# Substitutions in an antibody Fv against a bacterial toxin

The target is a bacterial toxin: MTGPEIEFEWDDAKSDACFEERGFDFEYAAQIFLGPVLQKPDDRKEYGEPRIRAAGLIEGIPFMVVYTVRGTCLRIISARKMHRKEWIKWQN

The starting Fv, numbered sequentially along each chain: VH: QVQLVQSGAEVKKPGASVKVSCKAFGYTFTDYYMHWVRQAPGQGLEWVGWINAGNGQTNYAQKFQGRVTMTRDTSISTAYMELSRLRSDDTAVYYCARSPLPFNILDIWGQGTMVTVSS VL: DIQMTQSPSSVSASVGDRVTIACRASESVVKLLNWYQQRPGKAPQLLIYAADNLQSGVPSRFSGSGSGTDFTLTINSLQPEDFATYYCQQGLSSPTTFGGGTKLEIK

All structures and binding outcomes here are computed predictions, not measurements.

## Heavy-chain proline 102 to valine and isoleucine 105 to serine; light-chain leucine 92 to phenylalanine

True or false: is this mutant predicted to bind less tightly than the starting Fv?

Result: True, far less tightly. In the parent sequence, heavy-chain Pro102 rests on target Phe33, heavy-chain Ile105 grazes target Pro4 and Ile6, and light-chain Leu92 meets target Gln39, Pro41 and Ile52. The mutant cannot be placed reliably, so contacts cannot assign blame.

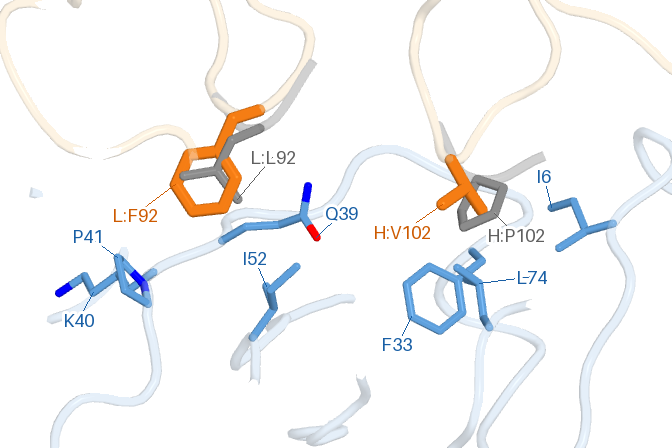
Light-chain leucine 92 to phenylalanine and heavy-chain proline 102 to valine (old side chains gray, new orange), with target residues including Phe33 and Gln39 in blue. Dashes in these pictures mark polar contacts in a single prediction; some don't hold up in repeat predictions, and the text doesn't count them.

## Heavy-chain asparagine 104 to phenylalanine; light-chain lysine 31 to valine

What consequence does this pair have for binding?

Result: Predicted binding becomes stronger. Neither polar original holds a steady contact, whereas heavy-chain Phe104 reaches target Ile6 and light-chain Val31 meets target Val69. This hydrophobic packing plausibly outweighs the contacts lost by heavy-chain Pro102 and Phe103. Both substitutions enter the parent sequence.

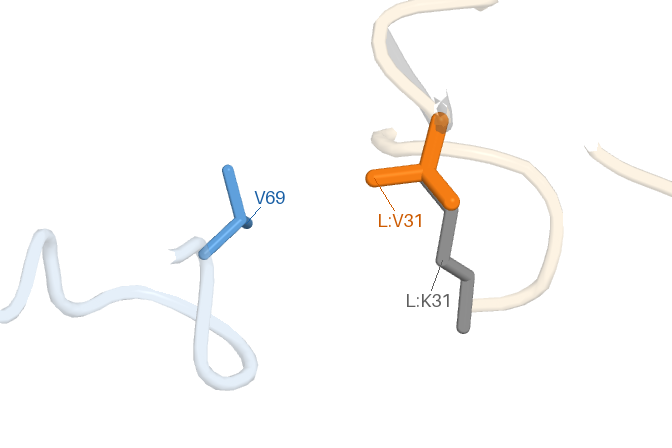
Light-chain lysine 31 to valine, with target Val69.

## Heavy-chain tyrosine 33 to methionine

In which direction, if any, does binding move?

Result: Upward: modelled binding improves. Tyrosine hydrogen-bonds to the backbone of target Phe33 and Leu34; methionine keeps only the packing against Leu34. However, heavy-chain Asn55 gains a hydrogen bond to that residue's backbone, and heavy-chain Pro102 and Phe103 pick up target Phe33 and Leu74, respectively. The flexible methionine may let its neighbours settle, and it is carried forward.

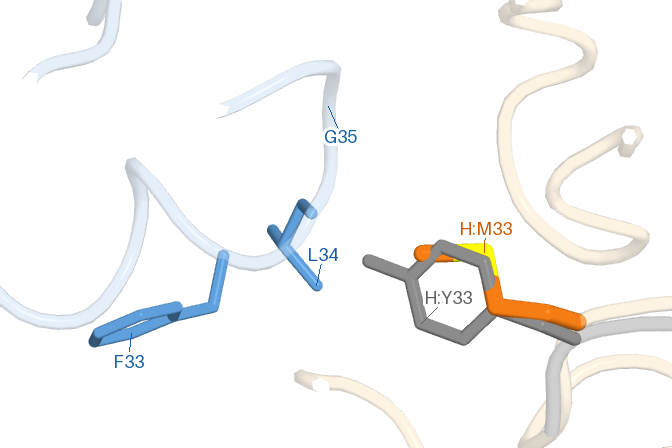
Heavy-chain tyrosine 33 to methionine, with target Phe33, Leu34 and Gly35.

## Heavy-chain proline 102 to methionine and isoleucine 108 to tyrosine

Which label fits: beneficial, detrimental or neutral?

Result: Severely detrimental to predicted binding. Heavy-chain Pro102 lies against target Phe33 and Leu74, while heavy-chain Ile108 only brushes target Met1. The proline seems the likelier loss, but the mutant yields no dependable structure to check.

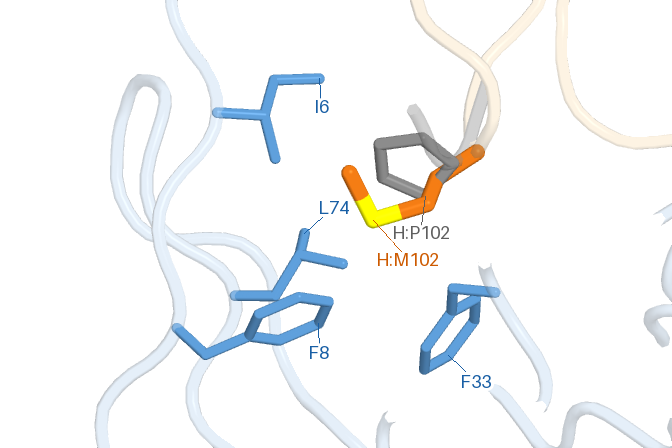
Heavy-chain proline 102 to methionine, with target Phe33 and Leu74.

## Heavy-chain proline 102 to valine and aspartate 107 to leucine

Does this pair weaken or strengthen the antibody's grip?

Result: It greatly weakens the predicted grip. Valine still meets target Phe33 and Leu74, and leucine still meets target Gly3 and Pro4. Light-chain Leu92 loses target Pro41, but that hardly explains so large a decline.

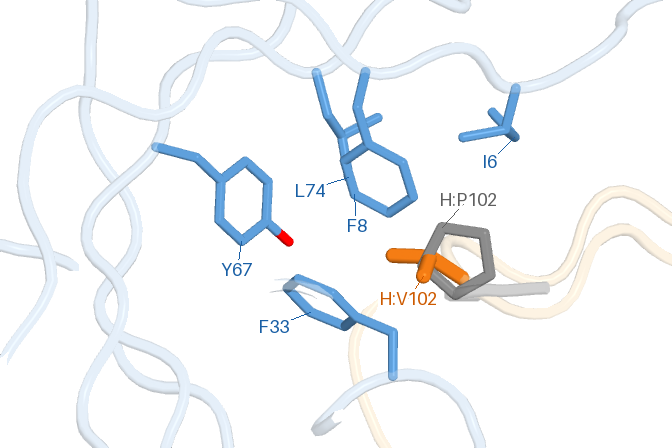
Heavy-chain proline 102 to valine, with target Phe33 and Leu74.

## Heavy-chain asparagine 59 to tryptophan and aspartate 107 to glutamate

True or false: is this mutant expected to bind less tightly than the parent sequence?

Result: True, expected binding is weaker. Tryptophan keeps asparagine's contact with target Pro36, and glutamate keeps aspartate's with target Gly3 and Pro4. Both add bulk without finding new partners, though the contacts leave the cause unresolved.

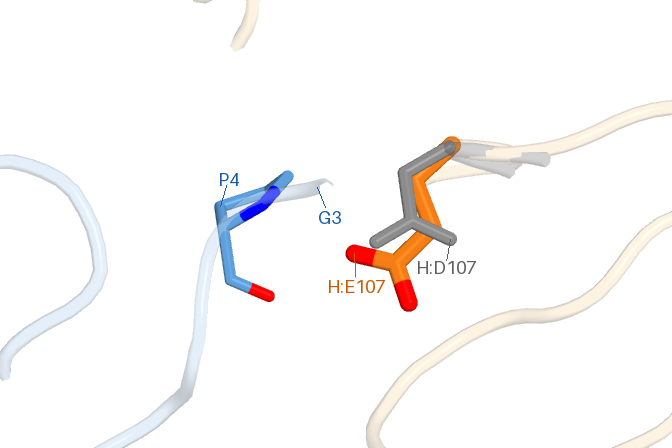
Heavy-chain aspartate 107 to glutamate, with target Gly3 and Pro4.

## Light-chain valine 31 to aspartate

What does this substitution do to binding?

Result: Computed binding becomes weaker. Valine nestles against target Val69, which aspartate only skims. A carboxylate is costly to pull out of water, so a nonpolar side chain probably suits this spot better. That also fits the gain when valine replaces lysine as part of a pair.

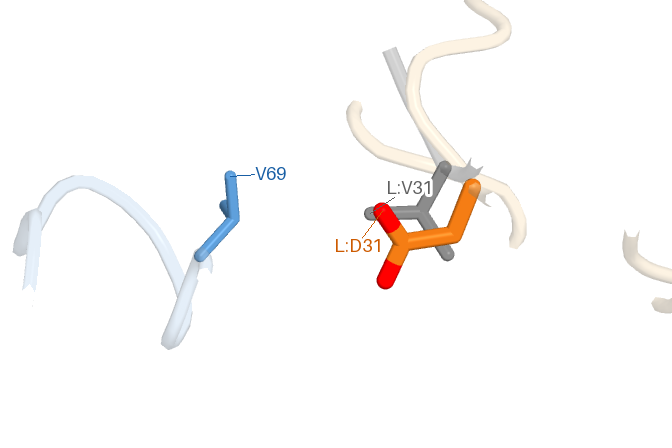
Light-chain valine 31 to aspartate, with target Val69.

## Heavy-chain leucine 101 to aspartate

Which way, if either, does binding shift?

Result: Downward: predicted binding deteriorates. Leucine's packing against target Leu34 disappears, and aspartate makes only glancing contact with target Pro4 and Ile6. These nonpolar side chains presumably offer a charge nothing in return.

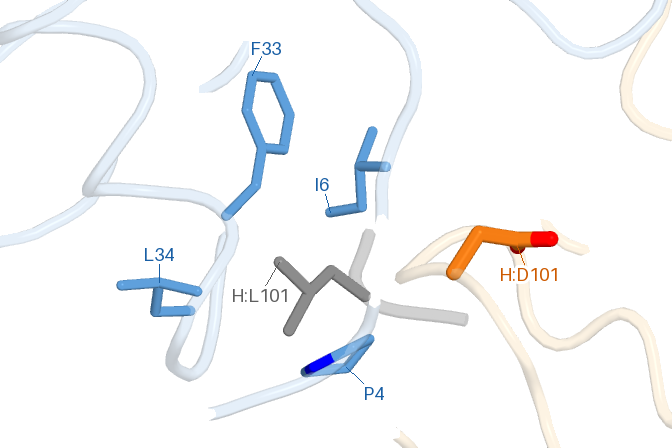
Heavy-chain leucine 101 to aspartate, with target Pro4, Ile6 and Leu34.

## Heavy-chain arginine 98 to lysine and phenylalanine 103 to aspartate; light-chain glycine 91 to leucine

Is this combination beneficial, detrimental or neutral?

Result: Roughly neutral for modelled binding. Heavy-chain residue 103 gives up target Tyr67 and Leu74, while the other substituted positions have little contact before or after. Heavy-chain Asn52 and Asn55 lose their hydrogen bonds to target Leu34, but heavy-chain Leu101 and Pro102 repack along target Phe33 to Gly35, perhaps compensating. The parent sequence stays unchanged.

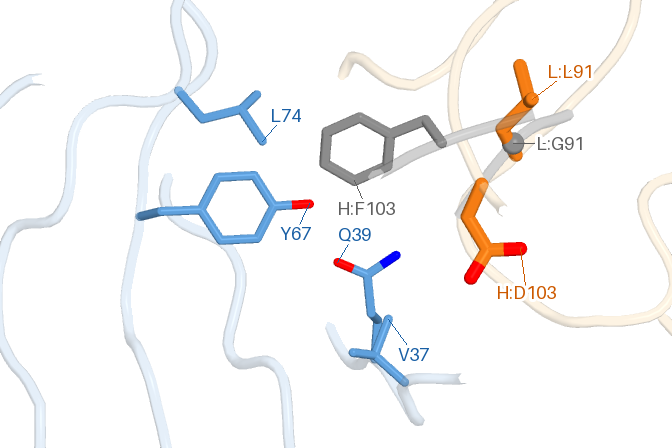
Heavy-chain phenylalanine 103 to aspartate and light-chain glycine 91 to leucine, with target Val37, Gln39, Tyr67 and Leu74.

## Heavy-chain proline 102 to leucine

Would you expect this substitution to loosen or tighten the grip?

Result: It sharply loosens the predicted grip. Proline fits against target Phe33 and Leu74, whereas leucine leaves no trustworthy bound arrangement. With nothing else changed, hydrophobicity is evidently not enough here. Proline's ring restricts the backbone and may hold this loop, CDR-H3, in shape.

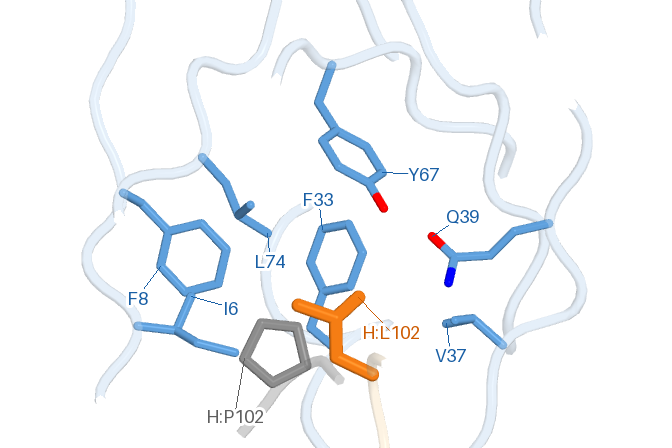
Heavy-chain proline 102 to leucine, with target Phe8, Phe33 and Leu74.

## Heavy-chain glutamine 57 to asparagine and proline 102 to valine; light-chain valine 30 to serine

True or false: does computed binding fall below that of the parent sequence?

Result: True, it is computed to fall far below. Heavy-chain residue 57 remains marginal, and heavy-chain Val102 adds target Phe8 to proline's contacts. Light-chain Ser30 keeps target Ile52 but loses Pro41 and Pro50. Reduced light-chain packing and lost loop rigidity could both contribute.

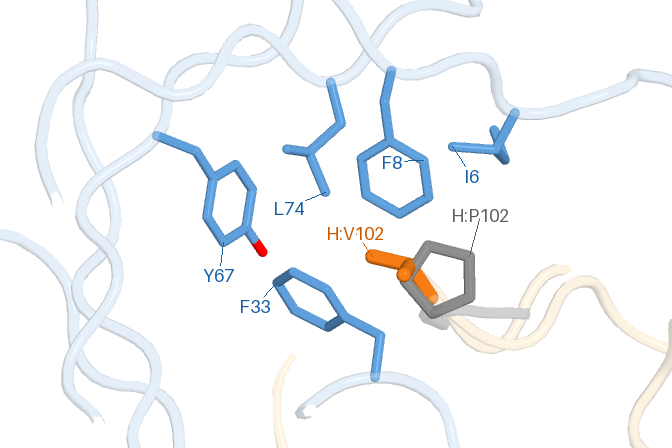
Heavy-chain proline 102 to valine, with target Phe8, Phe33 and Leu74.

## Heavy-chain tryptophan 50 to serine and threonine 58 to isoleucine; light-chain asparagine 53 to serine

How do these substitutions affect binding?

Result: Predicted binding becomes weaker. The broad ring of heavy-chain Trp50 covers target Gly35 and Pro36, where serine makes no lasting contact. The other two positions are peripheral, so the missing ring is the likeliest cause, though it is not tested alone.

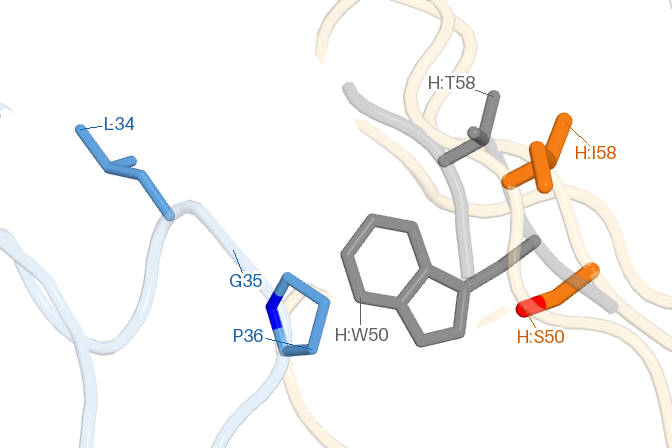
Heavy-chain tryptophan 50 to serine and threonine 58 to isoleucine, with target Gly35 and Pro36.

## Heavy-chain tryptophan 50 to valine, asparagine 59 to glutamate and isoleucine 105 to serine

Does binding go up, go down or hold steady?

Result: Down: modelled binding deteriorates. Valine loses tryptophan's hold on target Gly35 and Pro36, glutamate only grazes Pro36, and serine lets go of target Pro4. Heavy-chain Asn55 also loses its hydrogen bond to target Leu34. Any of these losses may matter.

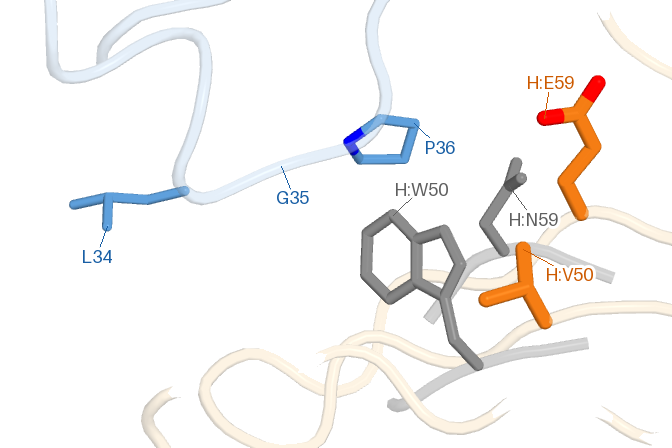
Heavy-chain tryptophan 50 to valine and asparagine 59 to glutamate, with target Leu34, Gly35 and Pro36.

## Heavy-chain isoleucine 105 to phenylalanine; light-chain tyrosine 49 to isoleucine and leucine 92 to phenylalanine

Would you label this set beneficial, detrimental or neutral?

Result: Beneficial for predicted binding. Heavy-chain Phe105 keeps target Pro4 and adds Ile6 and Thr72. Light-chain Phe92 adds target Lys40 while retaining its backbone hydrogen bond to target Gln39, and light-chain Ile49 preserves tyrosine's contacts with target Pro4 and Thr72. The new rings plausibly cover more surface, although contacts also change elsewhere and no substitution is isolated. All three join the parent sequence.

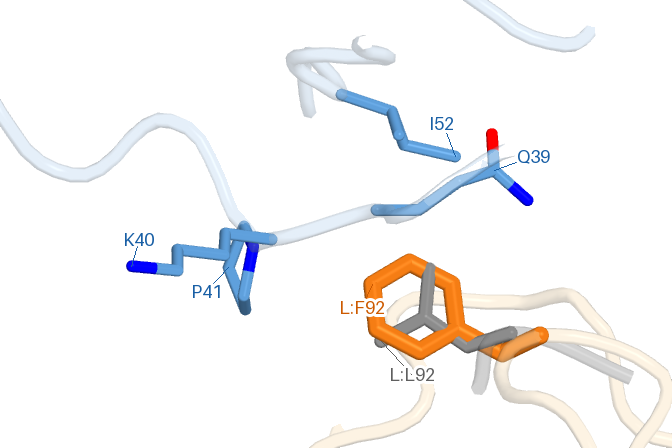
Light-chain leucine 92 to phenylalanine, with target Gln39, Lys40, Pro41 and Ile52.

## Heavy-chain proline 102 to alanine

Does alanine weaken or strengthen the grip?

Result: It weakens the expected grip. Alanine keeps target Phe33 but loses Gly35, and the antibody shifts position. Heavy-chain Trp50 slips off target Gly35, and heavy-chain Asn52 loses its hydrogen bond to target Leu34. Since small and large replacements both cost something, proline's backbone constraint probably matters.

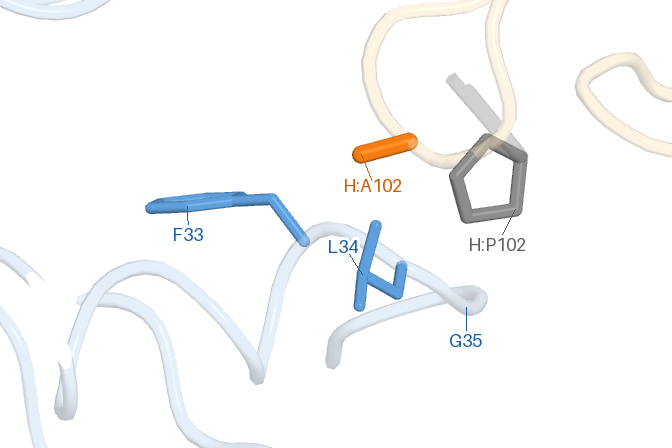
Heavy-chain proline 102 to alanine, with target Phe33, Leu34 and Gly35.

## The substitutions carried forward

The best design carries heavy-chain Met33, Phe104 and Phe105 with light-chain Val31, Ile49 and Phe92, and is predicted to bind far better than the start.

Its sequence: VH: QVQLVQSGAEVKKPGASVKVSCKAFGYTFTDYMMHWVRQAPGQGLEWVGWINAGNGQTNYAQKFQGRVTMTRDTSISTAYMELSRLRSDDTAVYYCARSPLPFFFLDIWGQGTMVTVSS VL: DIQMTQSPSSVSASVGDRVTIACRASESVVVLLNWYQQRPGKAPQLLIIAADNLQSGVPSRFSGSGSGTDFTLTINSLQPEDFATYYCQQGFSSPTTFGGGTKLEIK

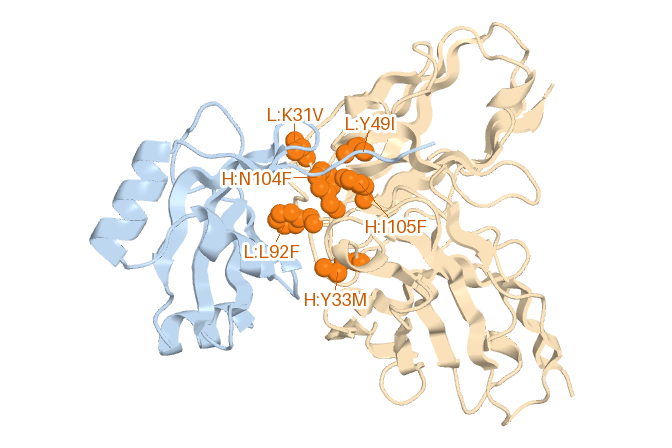
The final complex, with the target pale blue, the antibody pale orange and side chains that differ from the start as orange spheres.

The predictions favor broad hydrophobic coverage of this target. In the heavy chain, that means aromatic Phe104 and Phe105 around target Ile6, nonpolar Leu101, methionine over tyrosine at position 33, and Trp50 across target Gly35 and Pro36. Most clearly, they favor keeping heavy-chain Pro102 against target Phe33.

In the light chain, they favor Val30 by target Pro41, Pro50 and Ile52, Val31 on target Val69, and Phe92 along target Gln39 to Pro41. Hydrogen bonds from heavy-chain Asn52 and the backbone of light-chain Phe92 accompany this packing.

The predictions argue against replacing heavy-chain Pro102 or placing aspartate at heavy-chain 101 or light-chain 31. Shrinking heavy-chain Trp50 or putting serine at heavy-chain 105 or light-chain 30 also looks unfavorable, though that evidence, like the evidence for the new phenylalanines, comes only from combined substitutions.